Side-chain replacements in a nanobody designed against a DUF4279 protein

The target was a DUF4279 domain-containing protein from Pseudomonadota, possibly one domain of a longer chain. The site comprised a face of β-strands and an adjoining loop. All structures and effects on binding described here were computed, and none was measured.

Target sequence: MTTTGEVYFAMYGDNFEPDEVTAYIGLTATEIFRKGPRSPDAPLRRNSCWSVSNGKIESDLIDVYEMSEALVTRLAPFAAKIVEAKQKFDLRCVFQTVLWIDQDEEAPMPAIGFGLPVIDFIHIVGATIDIDTYRN

Starting nanobody (VHH) sequence: QVQLVESGGGLVQAGGSLRLSCAASGFLSPFAITYWYRQAPGKEREWVAAIENFLGEIEYADSVKGRFTISRDNAKNTVYLQMNSLKPEDTAVYYCYVDSSDEYWGQGTQVTVSA

The two are predicted to dock like this:
């Protein structure tokens, strides 16, 4: 098995249409989840979510510094629109890293870090940081 | 490709407890929702509990509220259903269901509650 990582930027709230966020910002979401049940009997979700990712990277050399910087390079031109959308649609932002870490004791551990451009973006848009790790 | 394996079912007397486990293999969305469903003989499958990964939102069906507790252990990629104060009416096959980028079902585990 190999380590897999993914970095996301997501906006979420309890009363908005994700397609309106796409239209306002001019950036297409990678994933959208809508408030309410997928089927009539199911109880969740309580929030809609609009998220962007560059996809999964499978490698023995996972480097979150590089992955997060690549995503922010894509997002930074939209930062002002993201801030406006956050206010307009009453959203919260999260910058999220998900790692499925190879359990092989000889496999390298992922490098986890954020450079100054990523930190600046996170601050500008008012995002929290969330990091999820799984044994794979 | 995600596979779900339920365990922890069995035979228990009314008033007893069981803990079900749903172990996932493979990659789930950070926004995935895990449900426990159950199906009693001659009845339709019904949800009993749900947990959402990112925000930690939890819901219970009225019939189990206060008796069942759903929880998640990310390190083991496993969702649990702690079932307390079990009643004969809780007798069913319990299924793990994950709503992620795709939908995944486990094979089920039998829970039997004797009077």
């Amino acid at each position: 098995m190999t380590t897999t990582g993914e970095v996301y930027f997501a906006m979420y709230g309890d009363n908005f249409e994700p397609d309106e966020v796409t239209a306002y910002i001019g950036l297409t979401a990678t994933e959208i989840f809508r408030k309410g049940p997928r089927s009539p009997d199911a109880p969740l979700r309580r929030n809609s979510c609009w998220s962007v990712s560059n996809g999964k990277i499978e490698s023995d050399l996972i480097d979150v510094y590089e992955m997060s910087e690549a995503l922010v390079t894509r997002l930074a031109p939209f930062a002002a629109k993201i801030v406006e959308a956050k206010q307009k649609f009453d959203l919260r932002c999260v910058f999220q890293t998900v790692l499925w870490i190879d359990q092989d004791e000889e496999a390298p551990m992922p490098a986890i870090g954020f450079g100054l451009p990523v930190i600046d973006f996170i601050h500008i848009v008012g995002a929290t940081i969330d990091i999820d790790t799984y044994r794979n | 490709q995600v596979q779900l394996v339920e365990s922890g079912g069995g035979l228990v007397q009314a008033g007893g407890s069981l803990r079900l486990s749903c172990a996932a293999s493979g990659f789930l969305s950070p926004f995935a929702i895990t449900y426990w469903y159950r199906q009693a003989p001659g009845k339709e499958r019904e949800w009993v509990a749900a947990i959402e990964n990112f925000l930690g939102e939890i819901e219970y069906a009225d019939s189990v509220k206060g008796r069942f507790t759903i929880s998640r252990d990310n390190a083991k990629n496993t969702v649990y259903l702690q079932m307390n104060s079990l009643k004969p009416e809780d007798t069913a096959v319990y299924y793990c269901y994950v709503d992620s980028s795709d939908e995944y079902w486990g094979q089920g585990t039998q829970v039997t509650v004797s009077a």

Residues were numbered sequentially along each chain, not by an antibody scheme. The target's strands presented residues such as Tyr8, Tyr12, Phe33 and Trp100, and its loop included Arg38 through Asn47. Each round modified the best design so far, termed the parent, and was compared with it.

Round 1 combined Ile33→Asp + Leu55→Phe, in CDR1 and CDR2 respectively, and scored far below the parent. The binder's Ile33 had rested against target Leu44 and Arg45, and its Leu55 against target Tyr12 and Asn47. The variant could not be placed reliably on the target. A carboxylate beside a leucine may have been costly, or the ring too bulky, but the two effects could not be separated.

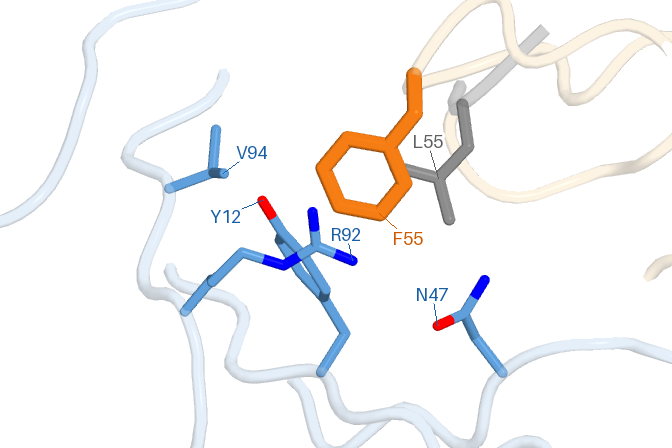
Leu55→Phe near target Tyr12, Asn47, Arg92 and Val94, with the old side chain gray, the new one orange and target residues blue. In every panel, a dashed line is a polar contact in that particular model; the text counts only contacts that most of the models share.

Round 2 introduced Ser29→Glu + Phe31→Trp in CDR1, and predicted affinity fell. Position 29 met the target only marginally before and after. Phe31 had contacted target Ala10, Phe33, Cys49 and Ser51, with a backbone hydrogen bond to Arg45. Tryptophan lay against Tyr12, Phe33, Asn47 and Cys49, and the backbone bond moved to Asn47. The whole binder shifted, its Phe27 leaving target Thr4, Lys56 and Trp100 for Asp132 and Tyr134. The larger ring may have forced this movement, although it was not tested alone.

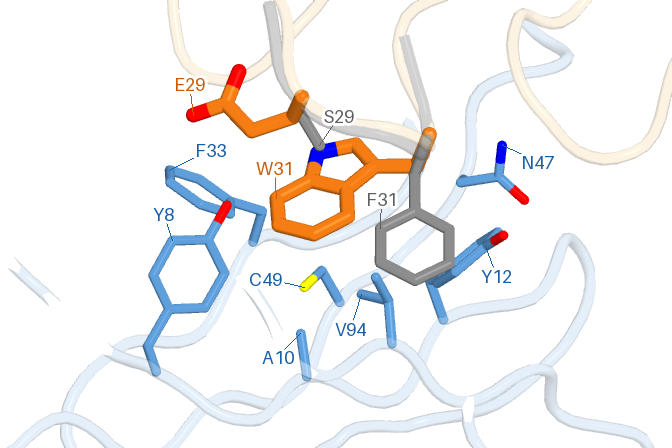
Ser29→Glu + Phe31→Trp near target Tyr8, Tyr12, Phe33, Asn47 and Cys49, with the old binder superimposed on the new pose.

In round 3, Tyr35→Ser + Glu57→Asp, in CDR1 and CDR2, scored above the parent and was carried forward. Serine gave up the tyrosine's contacts with target Ala42 and Pro43. Aspartate stayed against target Arg46 but lacked the glutamate's hydrogen bond to Asn47. These losses did not explain the improvement, and neither replacement could be credited individually.

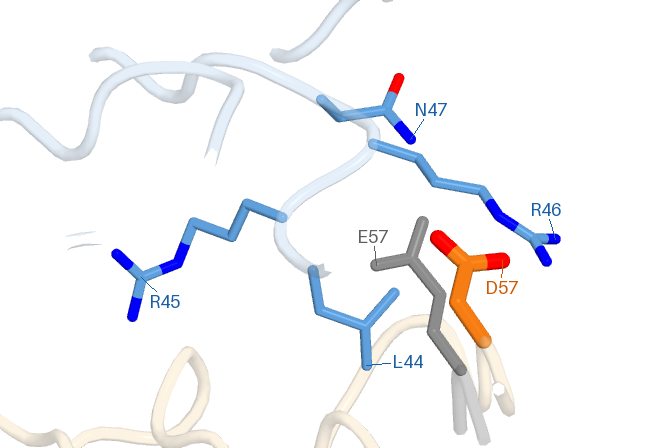
Glu57→Asp beside target Leu44, Arg45, Arg46 and Asn47.

With Asp99→Gln in CDR3, round 4 produced a large fall in predicted affinity. Glutamine still touched target Arg38 but, being neutral, could not keep the aspartate's salt bridge. The binder's Glu103 also lost contact with that arginine, and its Glu59 with target Leu44. Charge pairing therefore seemed to matter more here than contact alone.

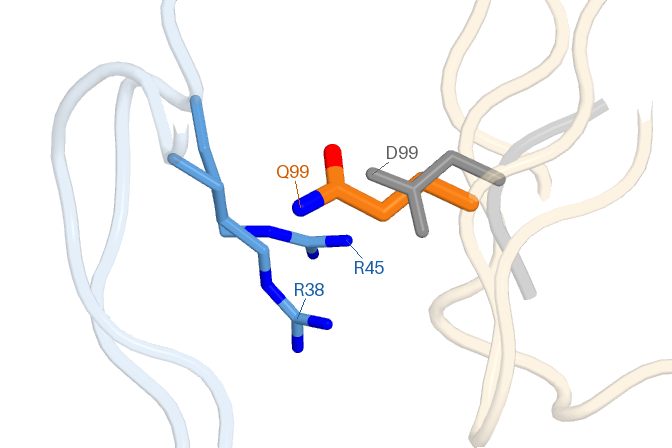
Asp99→Gln with target Arg38 and Arg45.

Round 5 tested Ser100→Ala, also in CDR3, which scored below the parent. The serine's backbone had formed a hydrogen bond with target Arg38, whereas alanine only grazed target Phe33. Because the lost bond involved the main chain, removing the hydroxyl may have acted indirectly, through the shape of the loop. New hydrogen bonds from binder Asp57 and Asn74 to target Asn47 and Asp132, respectively, did not compensate.

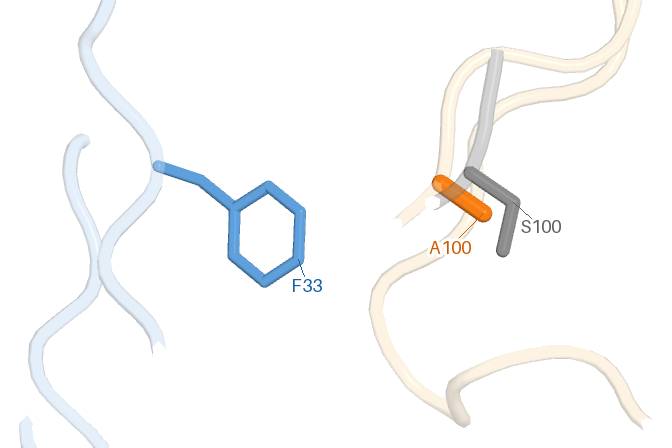
Ser100→Ala near target Phe33.

Round 6 made the CDR1 replacement Ser29→Tyr and lowered predicted affinity. In this parent the serine contacted target Phe33, and tyrosine reached Tyr8 and Glu31 as well. However, binder Ser101 lost its hydrogen bond to target Glu31, and binder Glu103 its contact with target Arg38. The ring plausibly gained surface at the expense of CDR3.

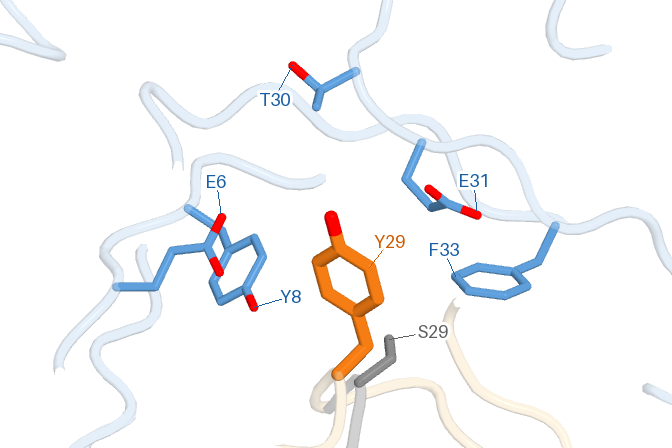
Ser29→Tyr among target Glu6, Tyr8, Thr30, Glu31 and Phe33.

Phe27→Asn, the CDR1 replacement of round 7, scored below the parent. Phenylalanine had lain against target Thr4, Lys56 and Trp100, and asparagine retained only the latter two. The hydrogen bond from binder Arg72 to target Tyr134 also disappeared. A small polar amide was probably a poor substitute for a ring beside an indole and the hydrocarbon stem of a lysine.

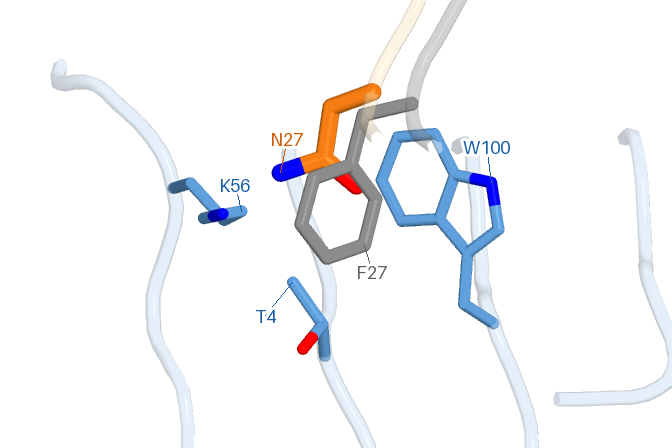
Phe27→Asn with target Thr4, Lys56 and Trp100.

In round 8, Asp99→Ile in CDR3 sent predicted affinity sharply down. The aspartate had been paired with target Arg38, and with isoleucine no dependable binding arrangement emerged. A polar and a nonpolar replacement had now both fared badly, suggesting that their shared lack of negative charge was responsible.

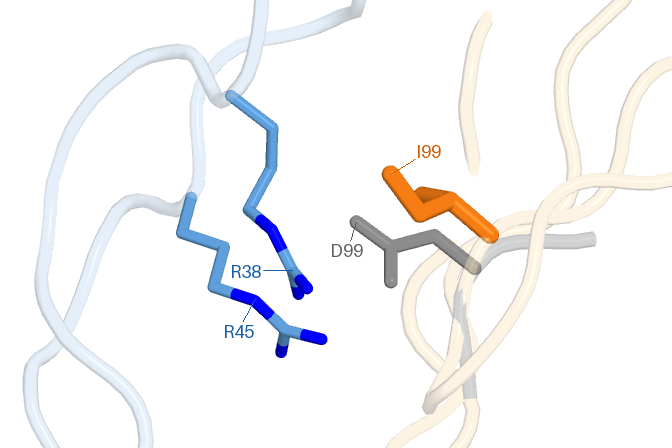
Asp99→Ile with target Arg38 and Arg45.

Round 9 introduced Pro30→Phe in CDR1; predicted affinity rose, and the variant became the parent. Proline had contacted target Tyr8, Gln96 and Val98. Phenylalanine kept Tyr8 and Gln96 and exchanged Val98 for Ala10, while the binder's neighboring Phe31 left Ala10 and gained target Arg45 and Asn47. The new ring probably covered the strand surface more fully and nudged its neighbor toward the target's loop.

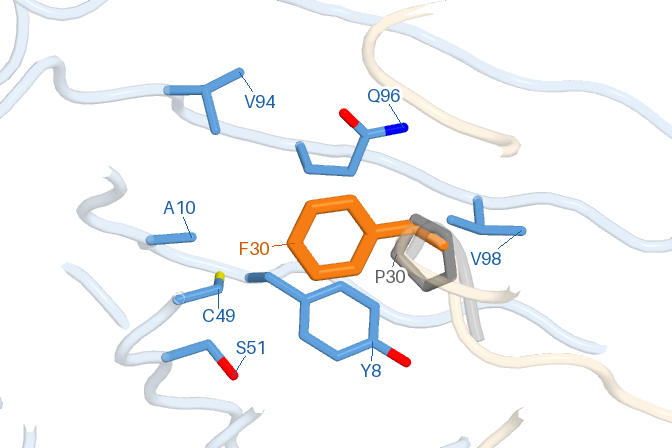
Pro30→Phe among target Tyr8, Ala10, Val94, Gln96 and Val98.

Ser101→Thr in CDR3 scored about level with the parent in round 10 and was not retained. Both residues formed a hydrogen bond with target Glu31, consistent with a position that used the hydroxyl and gained nothing from an extra methyl group.

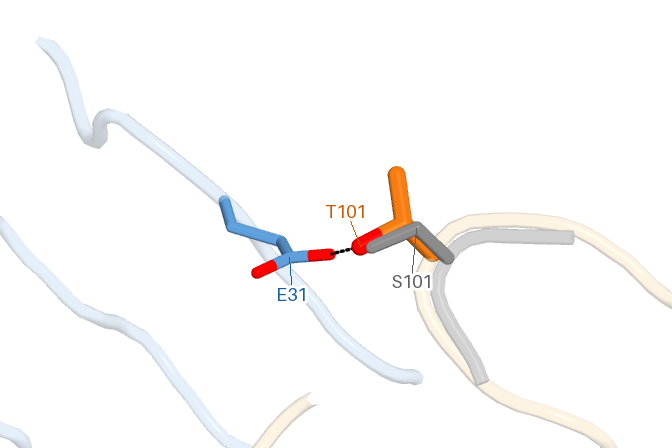
Ser101→Thr beside target Glu31.

Round 11 paired Phe31→Tyr + Phe54→Ile, in CDR1 and CDR2, and predicted affinity fell steeply. The binder's Phe31 had sat among target Phe33, Arg45, Asn47 and Cys49, and its Phe54 against target Tyr12, Val94 and Asp130. Modelling did not settle on a credible complex. Burying a hydroxyl at the first position or removing a ring at the second could each have contributed.

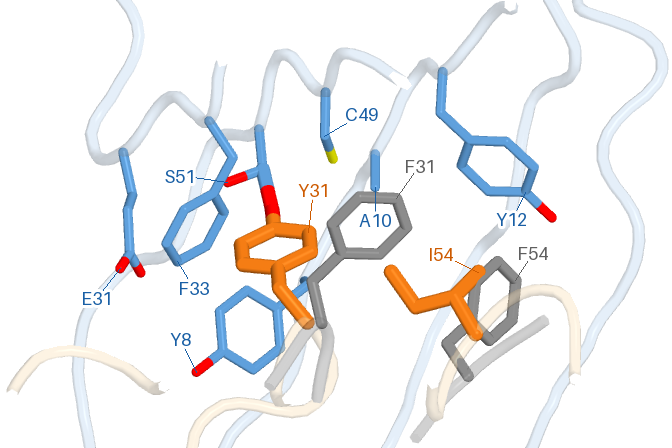
Phe31→Tyr + Phe54→Ile, with target Tyr8, Ala10, Tyr12, Phe33 and Cys49.

For round 12, the replacement was Glu52→Gln in CDR2, which scored below the parent. Glutamate had only brushed target Leu44, and glutamine similarly brushed Asn47. Binder Ile33 and Ala50 lost target Leu44, and binder Trp47 lost target Ala42, while binder Ser35 and Tyr37 gained contacts with target Pro43 and Asp41, respectively. Direct contact explained little, but the acid may have helped position this arginine-rich loop electrostatically.

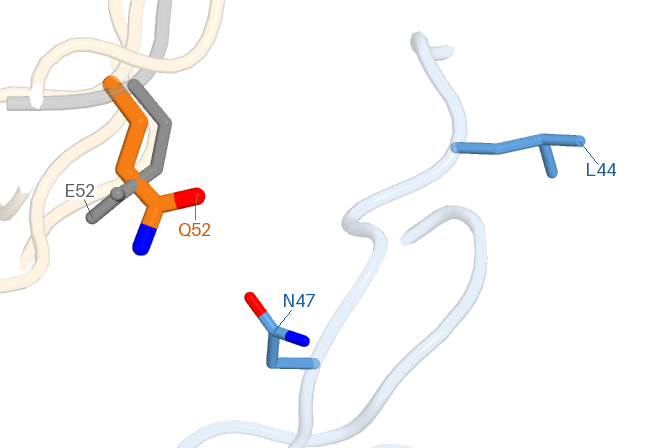
Glu52→Gln near target Leu44 and Asn47.

Round 13 brought Ile33→Val to CDR1. It scored above the parent and was adopted. Valine touched target Leu44 and Arg45 just as isoleucine had, so the contacts offered no clear explanation. A shorter side chain that remained branched and nonpolar may have fitted more comfortably against the loop.

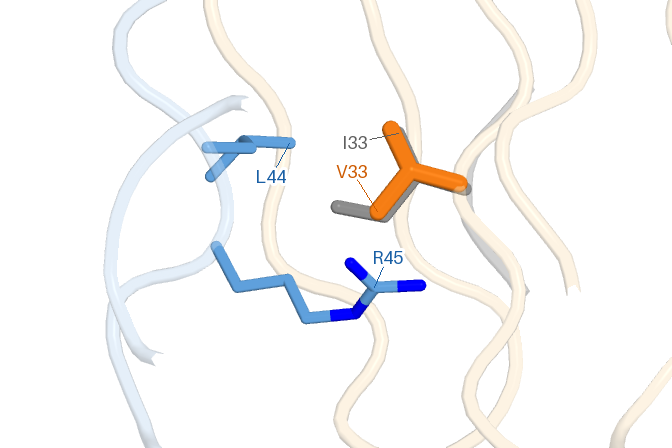
Ile33→Val against target Leu44 and Arg45.

In round 14, Phe30→Ile + Ile51→Thr, in CDR1 and CDR2, scored far below the parent. Isoleucine at position 30 kept target Tyr8 and Gln96 but not Ala10, and binder Phe31 returned to Ala10, releasing target Arg45 and Asn47. Threonine lost the faint contact of Ile51 with target Leu44. The reversal of the round 9 rearrangement pointed to position 30, although a polar residue at 51 might also have destabilized the nanobody.

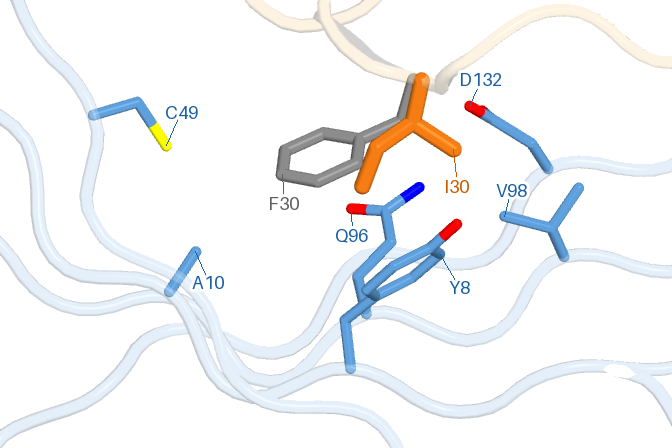
Phe30→Ile among target Tyr8, Ala10, Gln96 and Val98.

Round 15 placed Glu59→Trp in CDR2, with a large drop in predicted affinity. Like glutamate, tryptophan contacted target Pro43, Leu44 and Arg46, but the salt bridge to Arg46 was gone. Binder Val33 and Ala50 also lost target Leu44, and binder Trp47 lost target Ala42. The indole apparently both removed a useful charge and displaced the loop.

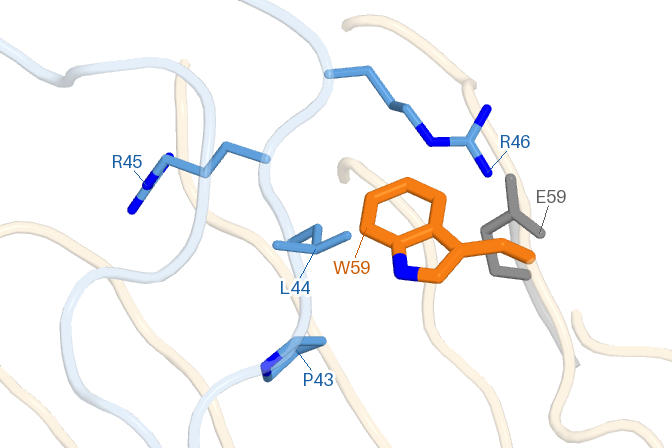
Glu59→Trp along target Pro43, Leu44, Arg45 and Arg46.

Ile51→Leu in CDR2 left predicted affinity essentially unchanged in round 16, and the parent was kept. Either isomer made only glancing contact with target Leu44, so the position of the branch seemed unimportant.

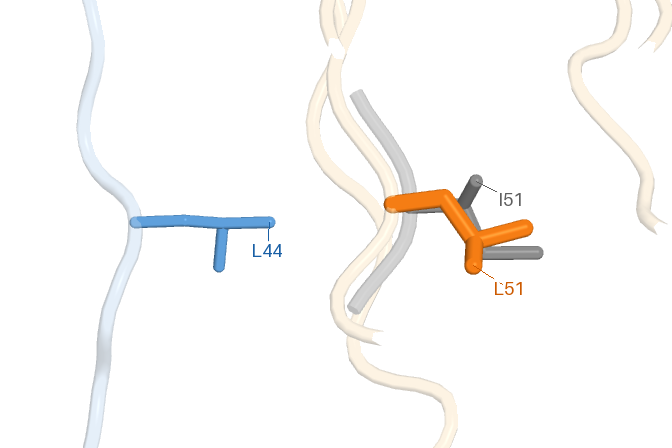
Ile51→Leu near target Leu44.

Round 17 examined Asp57→Asn in CDR2, and predicted affinity fell. In this parent the aspartate formed a salt bridge with target Arg46. Asparagine, nearly identical in shape, preserved the contact without the ion pair, and binder Glu59 lost target Leu44. A new hydrogen bond from binder Glu52 to the Arg46 backbone did not make up the difference, again implicating charge.

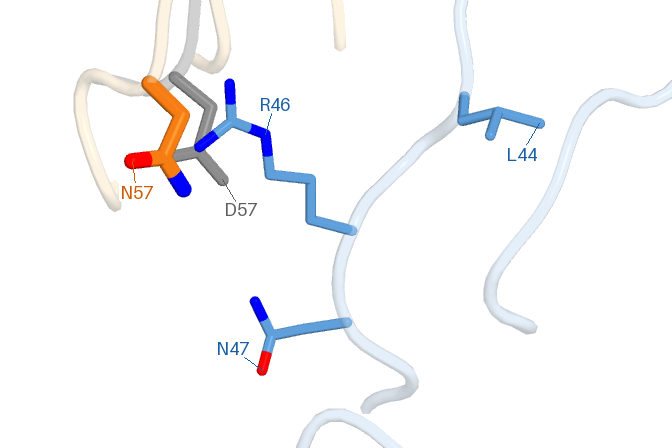
Asp57→Asn with target Leu44, Arg46 and Asn47.

The best design overall was that of round 13, carrying Pro30→Phe + Ile33→Val + Tyr35→Ser + Glu57→Asp. It scored far above the starting nanobody, and its interface was predicted with confidence.

Final sequence: QVQLVESGGGLVQAGGSLRLSCAASGFLSFFAVTSWYRQAPGKEREWVAAIENFLGDIEYADSVKGRFTISRDNAKNTVYLQMNSLKPEDTAVYYCYVDSSDEYWGQGTQVTVSA

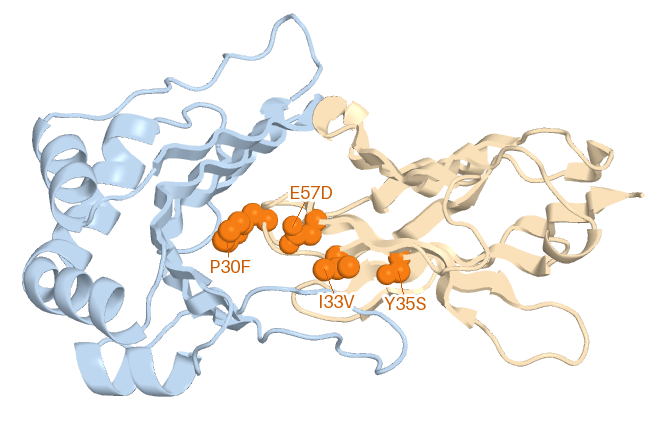
The final complex, with the target pale blue, the binder pale orange and side chains differing from the start shown as orange spheres.

The predictions favored a binder that met the target's loop with acids and its strands with aromatic rings. Binder Asp99 paired with target Arg38 and Arg45, and binder Asp57 and Glu59 with target Arg46; every neutral replacement at these positions scored lower, as did neutralizing Glu52. On the strands, phenylalanine was favored at binder position 27, against target Trp100, and at 30, against target Tyr8, Ala10 and Gln96. Binder Phe31, Phe54 and Leu55 completed this surface, but were changed only in pairs of replacements, leaving their individual requirements uncertain.

Elsewhere the predictions favored modest side chains: valine at binder position 33 against target Leu44, serine at 29 and 100, and either serine or threonine at 101 for the hydrogen bond to target Glu31. Position 51 accepted isoleucine or leucine. They argued against removing the acids that faced the arginine-rich loop, and against adding bulk at 29 or 59, where large rings touched the target but cost neighboring binder residues their contacts.